Student: Which surface of the target does this antibody Fv cover?

Tutor: It covers a mostly helical patch of YajA, a protein from Pseudomonadota: one face of a helix near the N-terminus, plus the end of a later helix and the loop that follows. All structures and outcomes here are computed, not measured.

Student: The target sequence is: MKSKPTPEQVKAARIAAGLSLKEAADTFGYQLNSWQMKESAGKASRSLSIGEYEYLLLLANQHPEYKIVKK

The starting antibody is: VH: EVHLQQSGPELVKPGASVKMSCKTSGYDFLHNFIHWMKQSHGKSLEWIGGIVPKVDYITYNQKFKVRATLTVGRSSSTAYMDLRSLTSEDSAVYYCVRLSIVLGFAIDVWGAGTTVTVSS VL: DIVLTQSPGSLTVSLGQRATISCRASESLDSNGFTYLHWYQQKPGQSPKLLIYRTSNLAFGIPARFNGSGSGTDFALTINPVEADDVATYFCQQSSLEGSTFGGGTKLEIK

Computed backbone of the complex, before any changes:
């Protein structure tokens, strides 16, 4: 059903959301270098979790089913 | 209904420039990738470049980088491509398209195309 | 650049038969981790339309008689059964954030 994103999907979604690397790292609670590894080619274990990717897609207004709005 | 409305056909002389437009509706223009494709008559497609309107993230195929410029009008939800120094080999249909991240960068929406004819 | 070679260049089949279109990549699409293989249909006088994304997934509204398969360098689009509405040119595409290339196309006709 749902799957972990590739590093390139993470990069694309971050760019679509309008987030810098540092802003994305801060938003998801990672150090900058840890976030950079999620956008680098490598094993799936370094990618975002499915839930984190769902949230990133919502921030990018790219989620197929849901959107978010600020209170 | 998602729609990409492209500008009308262009007939130009060699050496001229053309700027074509792609007015979008029915989706979030700012956060989505708009790409441009070239299709020569009876042939396959070539990728020219792409842009994300919100942050001016721009990529170009090296083949077109010197002669193509991608821009957007954010308030009008319109993407533009300027092609310069045209030759007869630039005669083609040019498409604006939307890429889907979730679908693995597939093109899920196509414009109808702008026909450019370069004649002497 | 990754070169995609489609075969055949054209294909004529009878209604109700199976059509298979091949797309071969110049290098494995699995090994670079950044690119996906997609299929498009372009009917005469129209823009292309997405049929299959990420090798084997049907796009919205595409009937189940379209099927995509493959991995590595070898990919295929199968239409079974072929219907009159399927007269078109079919393109494979490899796509990434930083660019894409297309196969040369396969024209499907019905005898």
């Amino acid at each position: 059903m749902k799957s972990k994103p590739t590093p390139e999907q993470v990069k694309a979604a971050r760019i679509a959301a309008g987030l810098s690397l540092k802003e994305a790292a801060d938003t998801f609670g990672y150090q900058l270098n840890s976030w950079q590894m999620k956008e680098s080619a490598g094993k799936a274990s370094r990618s975002l979790s499915i839930g984190e990717y769902e949230y990133l897609l919502l921030l990018a207004n790219q989620h197929p089913e849901y959107k978010i709005v600020k209170k | 209904e998602v729609h990409l409305q492209q500008s009308g056909p262009e007939l130009v002389k060699p050496g001229a420039s053309v700027k074509m437009s792609c007015k979008t509706s029915g989706y979030d223009f700012l956060h989505n990738f708009i790409h441009w494709m070239k299709q020569s008559h009876g042939k396959s497609l070539e990728w020219i470049g792409g842009i994300v309107p919100k942050v001016d993230y721009i990529t170009y195929n090296q083949k077109f980088k010197v002669r193509a410029t991608l821009t957007v009008g954010r308030s009008s939800s319109t993407a533009y491509m300027d092609l310069r120094s045209l030759t007869s080999e630039d005669s083609a249909v040019y498409y604006c398209v939307r890429l889907s991240i979730v679908l693995g960068f597939a093109i899920d929406v196509w414009g109808a195309g702008t026909t450019v004819t370069v004649s002497s | 650049d990754i070169v995609l070679t489609q075969s055949p260049g054209s294909l004529t089949v009878s209604l109700g038969q199976r059509a298979t279109i091949s797309c071969r990549a110049s290098e494995s699409l699995d090994s670079n981790g950044f690119t996906y293989l997609h299929w498009y249909q372009q009917k005469p006088g129209q823009s292309p339309k997405l049929l299959i994304y990420r090798t084997s997934n049907l796009a919205f509204g595409i009937p189940a008689r379209f099927n995509g398969s493959g991995s590595g360098t070898d990919f295929a689009l199968t239409i079974n059964p072929v219907e009159a509405d399927d007269v078109a040119t079919y393109f494979c595409q490899q796509s990434s954030l930083e660019g894409s290339t297309f196969g040369g196309g396969t024209k499907l006709e019905i005898k």

How do they meet?

Tutor: Numbering sequentially along each chain, heavy Ile101 and Phe105 in CDR-H3 lie against target Gln9 and Ala12 on the early helix, with light Leu97 alongside. CDR-H1 reaches target Asn61 and Gln62 in the loop. Heavy and light always mark antibody residues, and each mutant is compared with the baseline, the best design so far.

Student: What happens with heavy Ile101 to Leu and heavy Val102 to Phe?

Tutor: The pair is predicted to destabilize the complex, so the baseline stays. Leucine keeps target Ala12, Ala13 and Gln62 but loses the packing and backbone hydrogen bond with Gln9. Phenylalanine meets target Pro64 instead of Leu57. Either change could be responsible.

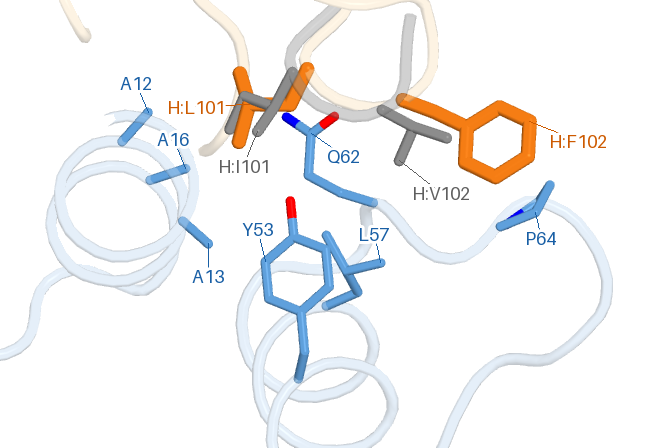
Heavy Ile101 to Leu and Val102 to Phe near target Ala12, Leu57 and Pro64, with old side chains gray, new ones orange and target residues blue. Here and below, any dashes link polar atoms that lie close in one sampled model; the discussion ignores those that don't recur across predictions.

Student: And heavy Ile101 to Thr?

Tutor: Strong destabilization is predicted, and the mutant has no reliable placement on the target. Isoleucine spans target Gln9, Ala12, Ala13 and Gln62, a space that the smaller, polar threonine probably fills poorly.

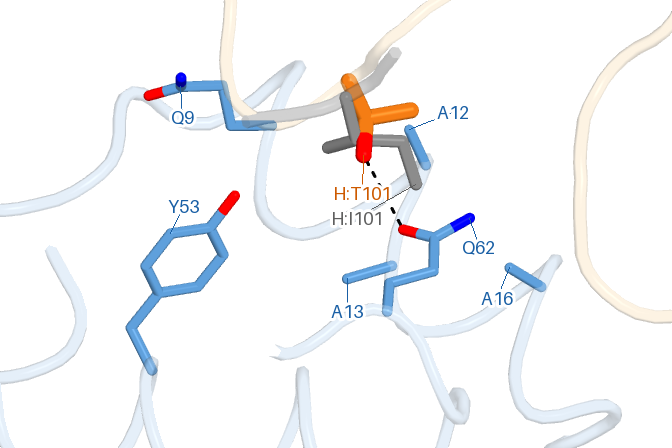
Heavy Ile101 to Thr among target Gln9, Ala12, Ala13 and Gln62.

Student: What about heavy Asn32 to Arg?

Tutor: This is predicted to stabilize the complex and becomes the baseline. Both residues hydrogen-bond from CDR-H1 to target Gln62, but arginine also rests against it. Its longer side chain plausibly adds enough contact to outweigh light Phe34 slipping away from target Glu8 and Ala41.

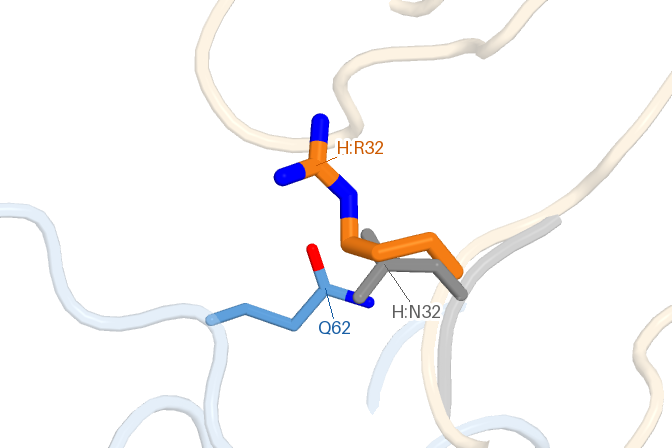
Heavy Asn32 to Arg beside target Gln62.

Student: How does heavy Ile101 to Val fare?

Tutor: It is predicted to destabilize the complex sharply. Valine preserves the backbone hydrogen bond to target Gln9 and most of the packing, but no longer reaches Ala13. Since valine is also hydrophobic and branched, isoleucine's extra carbon seems important to the fit.

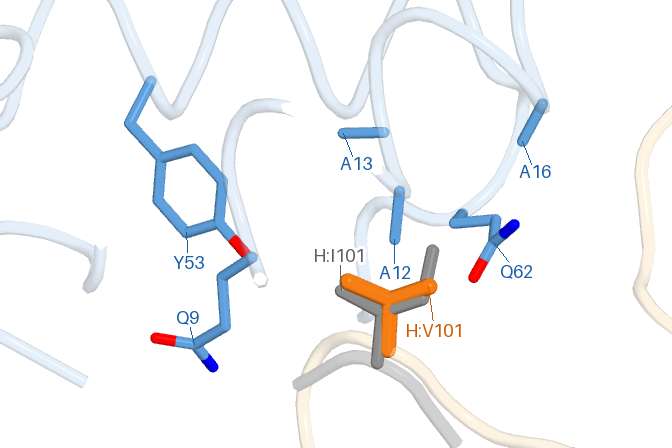
Heavy Ile101 to Val with target Gln9, Ala12, Ala13 and Gln62.

Student: Suppose we combine heavy Phe105 to Lys with light Leu97 to Arg?

Tutor: The prediction is a large destabilization, with no dependable bound arrangement. In the baseline, these two hydrophobic residues cover target Ala12 and its neighbors. Two positive charges may be hard to bury there, even with target Glu8 nearby, though their effects cannot be separated.

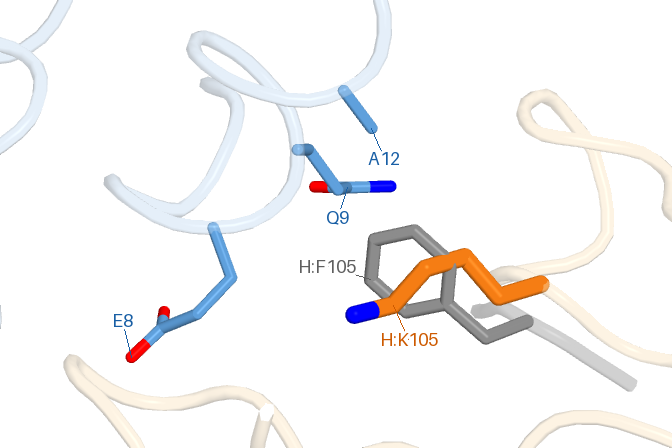
Heavy Phe105 to Lys near target Glu8, Gln9 and Ala12.

Student: What of heavy Arg32 back to Asn, with heavy Tyr57 to Phe?

Tutor: Together they are predicted to destabilize the complex, so arginine stays. Asparagine retains the hydrogen bond to target Gln62 but gives up the packing, while either ring at heavy 57, in CDR-H2, touches target Ile15. The earlier single change suggests the reversal is the likelier cause.

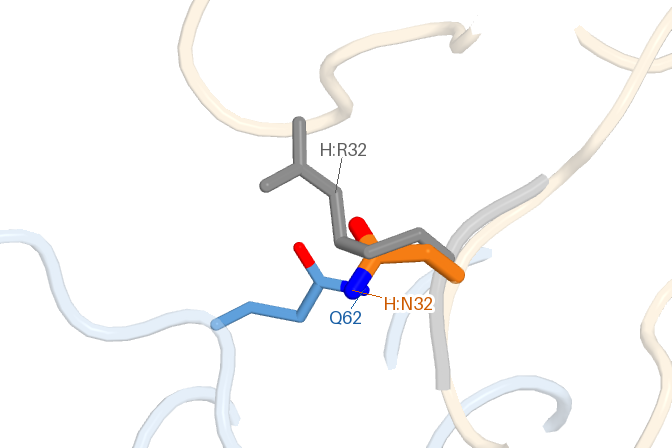
Heavy Arg32 to Asn next to target Gln62.

Student: And light Leu97 to Asp?

Tutor: That change is predicted to destabilize the complex. Leucine, in CDR-L3, lies against target Lys11 and Ala12. Aspartate keeps only the Ala12 packing and brings a negative charge close to target Glu8, so repulsion and lost hydrophobic contact probably both contribute.

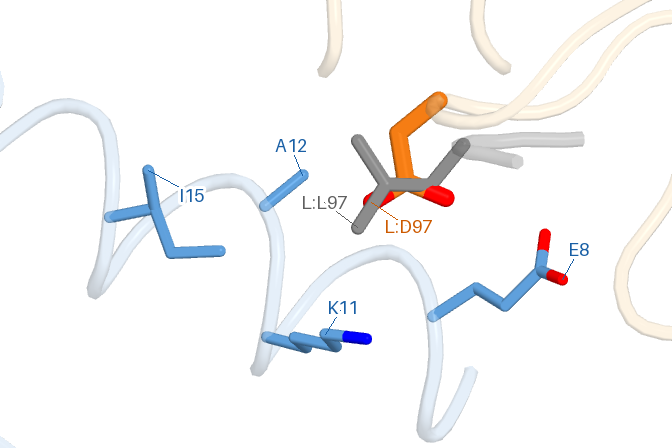
Light Leu97 to Asp with target Glu8, Lys11, Ala12 and Ile15.

Student: What do light Asn32 to Leu and light Gly33 to Val do?

Tutor: They are predicted to destabilize the complex greatly, leaving its geometry uncertain. In the baseline's CDR-L1, the asparagine only grazes target Ala41, Gly42 and Lys43, and the glycine has no consistent partner. Those contacts explain little; perhaps the loop needs backbone angles that asparagine and glycine adopt easily.

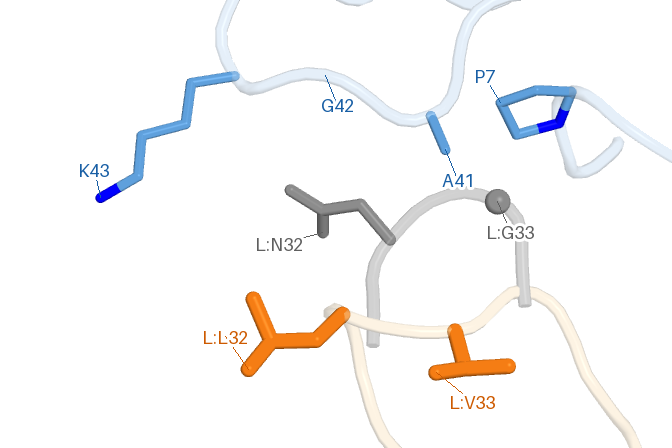
Light Asn32 to Leu and Gly33 to Val, laid onto the earlier design's pose near target Ala41, Gly42 and Lys43.

Student: How about heavy Gly104 to Tyr with light Phe34 to Tyr?

Tutor: Stabilization is predicted, and both changes enter the baseline. Where glycine only brushes target Gln9, heavy Tyr104 extends from CDR-H3 onto Thr6 and Gln9. Light Tyr34 contacts target Glu8, whereas the baseline's phenylalanine has no lasting contact. Wider coverage of this end of the helix probably helps, but neither change earns the credit alone.

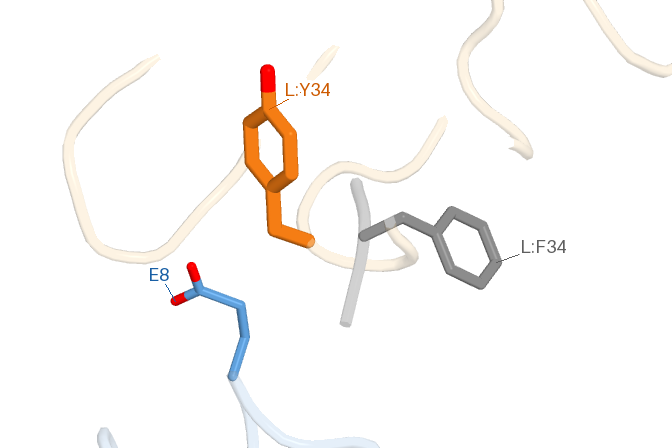
Light Phe34 to Tyr beside target Glu8.

Student: And heavy Ile34 to Met with light Leu97 to Phe?

Tutor: This mutant is predicted to stabilize the complex, so both changes carry forward. Light Phe97 keeps target Lys11 and Ala12 and also reaches Ile15, although light Glu98 loses its salt bridge to Lys11. Neither residue at heavy 34 steadily touches the target. The added hydrophobic contact is a plausible explanation, but methionine could act indirectly.

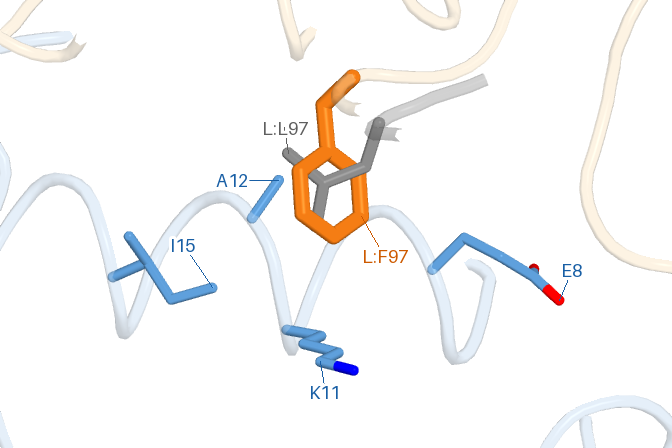
Light Leu97 to Phe with target Glu8, Lys11, Ala12 and Ile15.

Student: What does light Arg54 to Ser do?

Tutor: Predicted stability is essentially unchanged, and the baseline keeps arginine. This CDR-L2 residue only skims target Thr6, and serine makes no regular contact. Heavy Tyr104 also loses touch with Thr6, apparently at little cost.

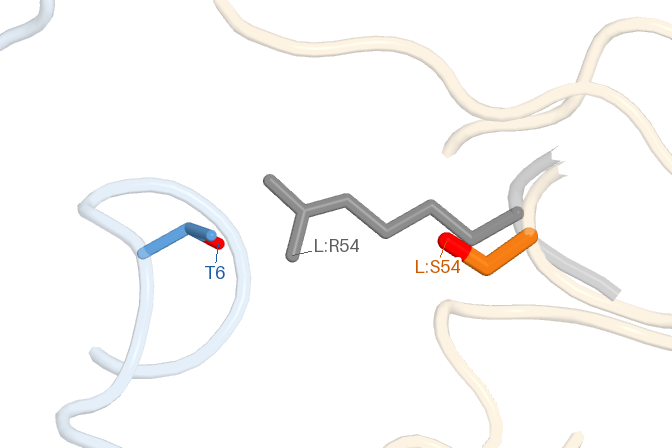
Light Arg54 to Ser near target Thr6.

Student: What about heavy Val102 to Gly and light Phe97 to Met?

Tutor: The complex is predicted to be strongly destabilized. Glycine gives up target Leu57, and neighboring heavy Ile101 loses target Gln62. Methionine loses target Ile15 while gaining packing and a backbone hydrogen bond with Glu8, and the light Glu98 salt bridge returns. These gains seem unable to offset lost hydrophobic contact and a possibly looser CDR-H3.

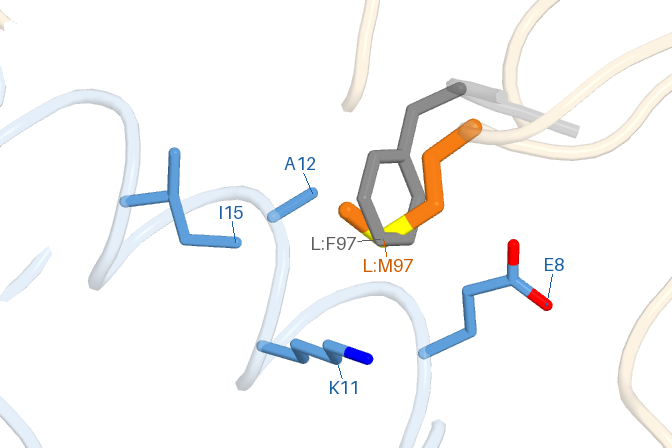
Light Phe97 to Met among target Glu8, Lys11, Ala12 and Ile15.

Student: And heavy Tyr104 to Gln with light Phe97 to Tyr?

Tutor: Destabilization is the prediction. Glutamine keeps target Thr6 and Gln9 and adds a hydrogen bond to Thr6, while light Tyr97 keeps the old ring's contacts and adds target Glu8. Light Tyr36, however, loses its own hydrogen bond to Thr6. The contacts do not clearly explain this outcome, though burying extra polar groups can be costly.

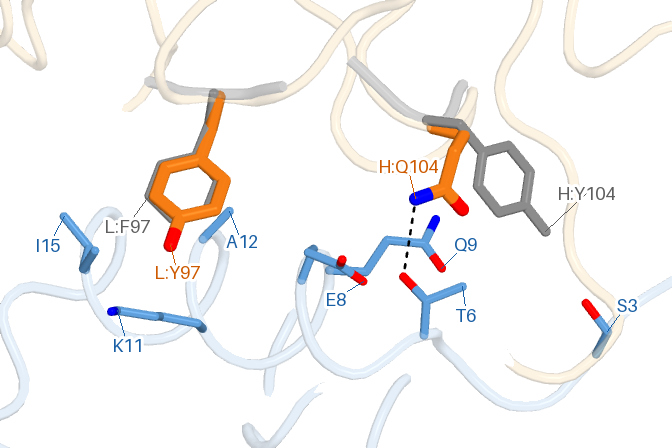
Light Phe97 to Tyr and heavy Tyr104 to Gln with target Thr6, Glu8, Gln9 and Ile15.

Student: How do heavy Tyr57 to Leu and heavy Tyr104 to Arg fare?

Tutor: They are predicted to destabilize the complex severely, and no trustworthy bound structure emerges. The mutant removes one ring from target Ile15 and another from Thr6 and Gln9. Losing support at both ends of the helix may be the cause.

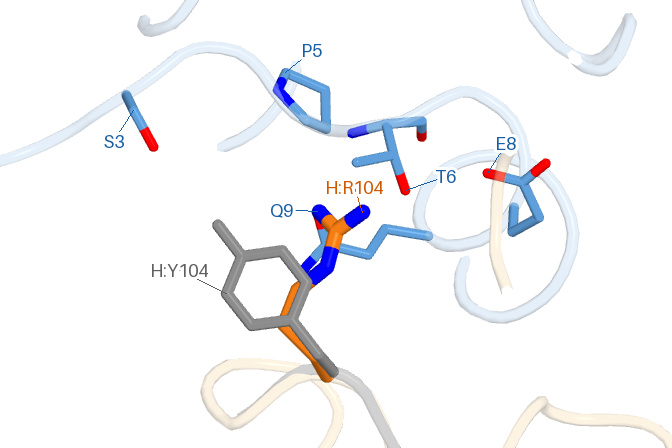
Heavy Tyr104 to Arg, laid onto the earlier design's pose near target Thr6, Glu8 and Gln9.

Student: What follows from heavy Ile101 to Met with heavy Tyr104 to Thr?

Tutor: A large destabilization is predicted. Methionine gains target Ala16 but loses the packing and backbone hydrogen bond with Gln9. Threonine leaves target Thr6 and scarcely reaches Gln9, and heavy Val102 comes off target Leu57. Both changes thus reduce contact with Gln9, which may account for much of the cost.

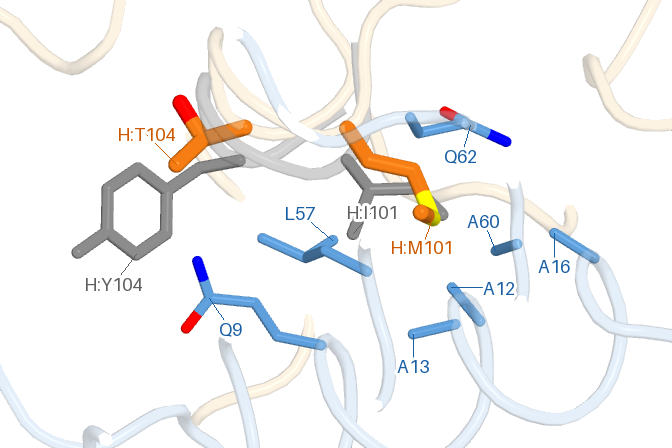
Heavy Ile101 to Met and Tyr104 to Thr near target Gln9, Ala16, Leu57 and Gln62.

Student: And heavy Phe33 to Met?

Tutor: It is predicted to destabilize the complex. The CDR-H1 ring rests on target Ala12, whereas methionine finds no steady contact. A rigid, flat side chain probably covers that small alanine better, and the returning salt bridge between light Glu98 and target Lys11 does not make up the difference.

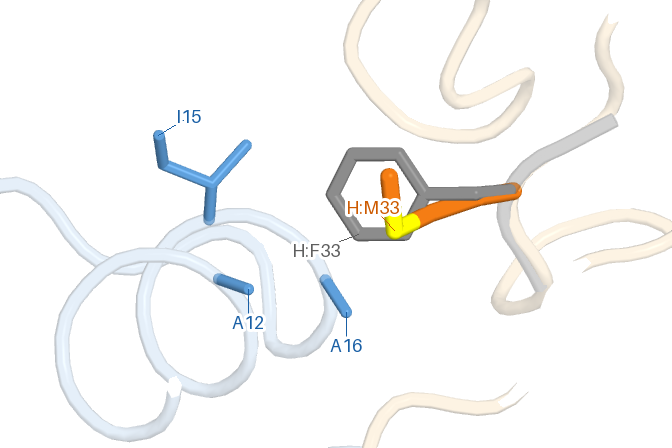
Heavy Phe33 to Met beside target Ala12, Ile15 and Ala16.

Student: What happens with heavy Asp28 to Asn and heavy Phe105 to Tyr?

Tutor: This pair is predicted to destabilize the complex strongly. Asparagine, in CDR-H1, still touches target Asn61 but loses the hydrogen bond. Tyrosine keeps target Ala12 while losing Glu8 and Gln9, and both heavy Tyr104 and light Tyr36 leave target Thr6. New contacts around target Ile15 to Ala17 suggest that the antibody shifts along the helix, though either change could drive that.

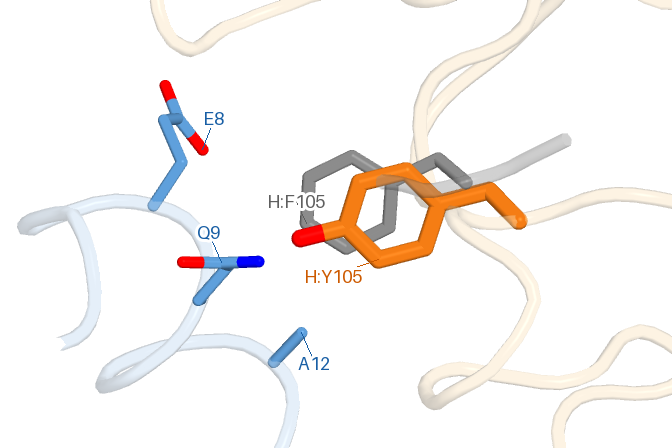
Heavy Phe105 to Tyr with target Glu8, Gln9 and Ala12.

Student: How about heavy Tyr57 to Ile with light Arg54 to Tyr?

Tutor: The mutant is predicted to destabilize the complex, so the baseline stands. Isoleucine hardly reaches target Ile15, where tyrosine sits snugly, and light Tyr54 loses arginine's faint contact with target Thr6. Since serine is tolerated at light 54, the heavy change is the likelier cause.

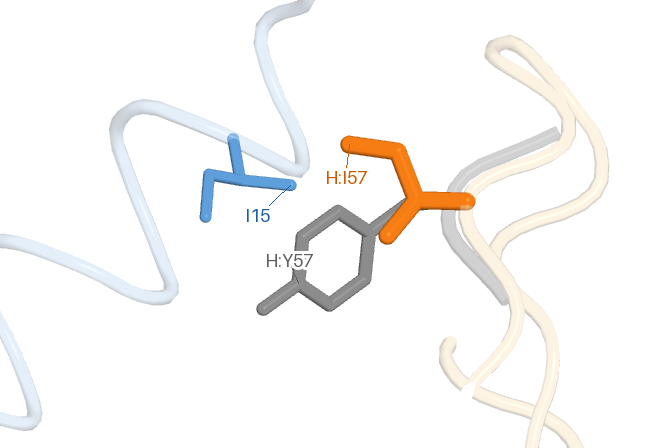
Heavy Tyr57 to Ile near target Ile15.

Student: Which design is best overall?

Tutor: The predictions favor this one: VH: EVHLQQSGPELVKPGASVKMSCKTSGYDFLHRFMHWMKQSHGKSLEWIGGIVPKVDYITYNQKFKVRATLTVGRSSSTAYMDLRSLTSEDSAVYYCVRLSIVLYFAIDVWGAGTTVTVSS VL: DIVLTQSPGSLTVSLGQRATISCRASESLDSNGYTYLHWYQQKPGQSPKLLIYRTSNLAFGIPARFNGSGSGTDFALTINPVEADDVATYFCQQSSFEGSTFGGGTKLEIK

It carries heavy Asn32 to Arg, Ile34 to Met and Gly104 to Tyr, plus light Phe34 to Tyr and Leu97 to Phe. Together these are predicted to stabilize the complex greatly relative to the start, with a confidently modelled interface. In this model, heavy Arg32 lies against target Gln62 without the hydrogen bond, and light Tyr34 touches target Ala41 rather than Glu8, so those details are less certain.

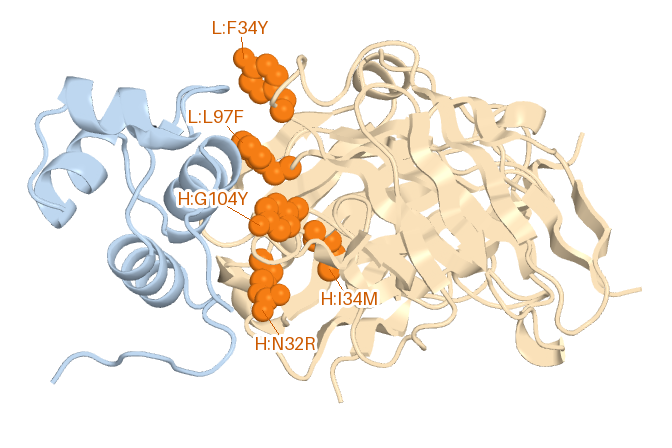
The whole final complex, with the target pale blue, the binder pale orange and side chains that differ from the start as orange spheres.

Student: So what does this target want from a binder?

Tutor: The predictions favor closely fitted hydrophobic cover over the early helix. At the center is isoleucine at heavy 101, reaching target Ala13 while its backbone bonds to Gln9. Phenylalanines at heavy 33, heavy 105 and light 97 surround target Ala12. Tyrosines flank them, with heavy 57 on target Ile15 and both heavy 104 and light 36 on target Thr6. Across the later helix and loop, the favored design places heavy Val102 on target Leu57, heavy Asp28 on Asn61, heavy His31 on Ala60 and heavy Arg32 on Gln62.

They disfavor reshaping heavy 101, removing those aromatic rings, or placing charges among them, such as an acid beside target Glu8. Paired changes also warn, less directly, against adding hydroxyls at heavy 105 or light 97 and against branched hydrophobic residues at light 32 and 33. On this surface, preserving the close fit is predicted to matter more than adding a hydrogen bond or salt bridge.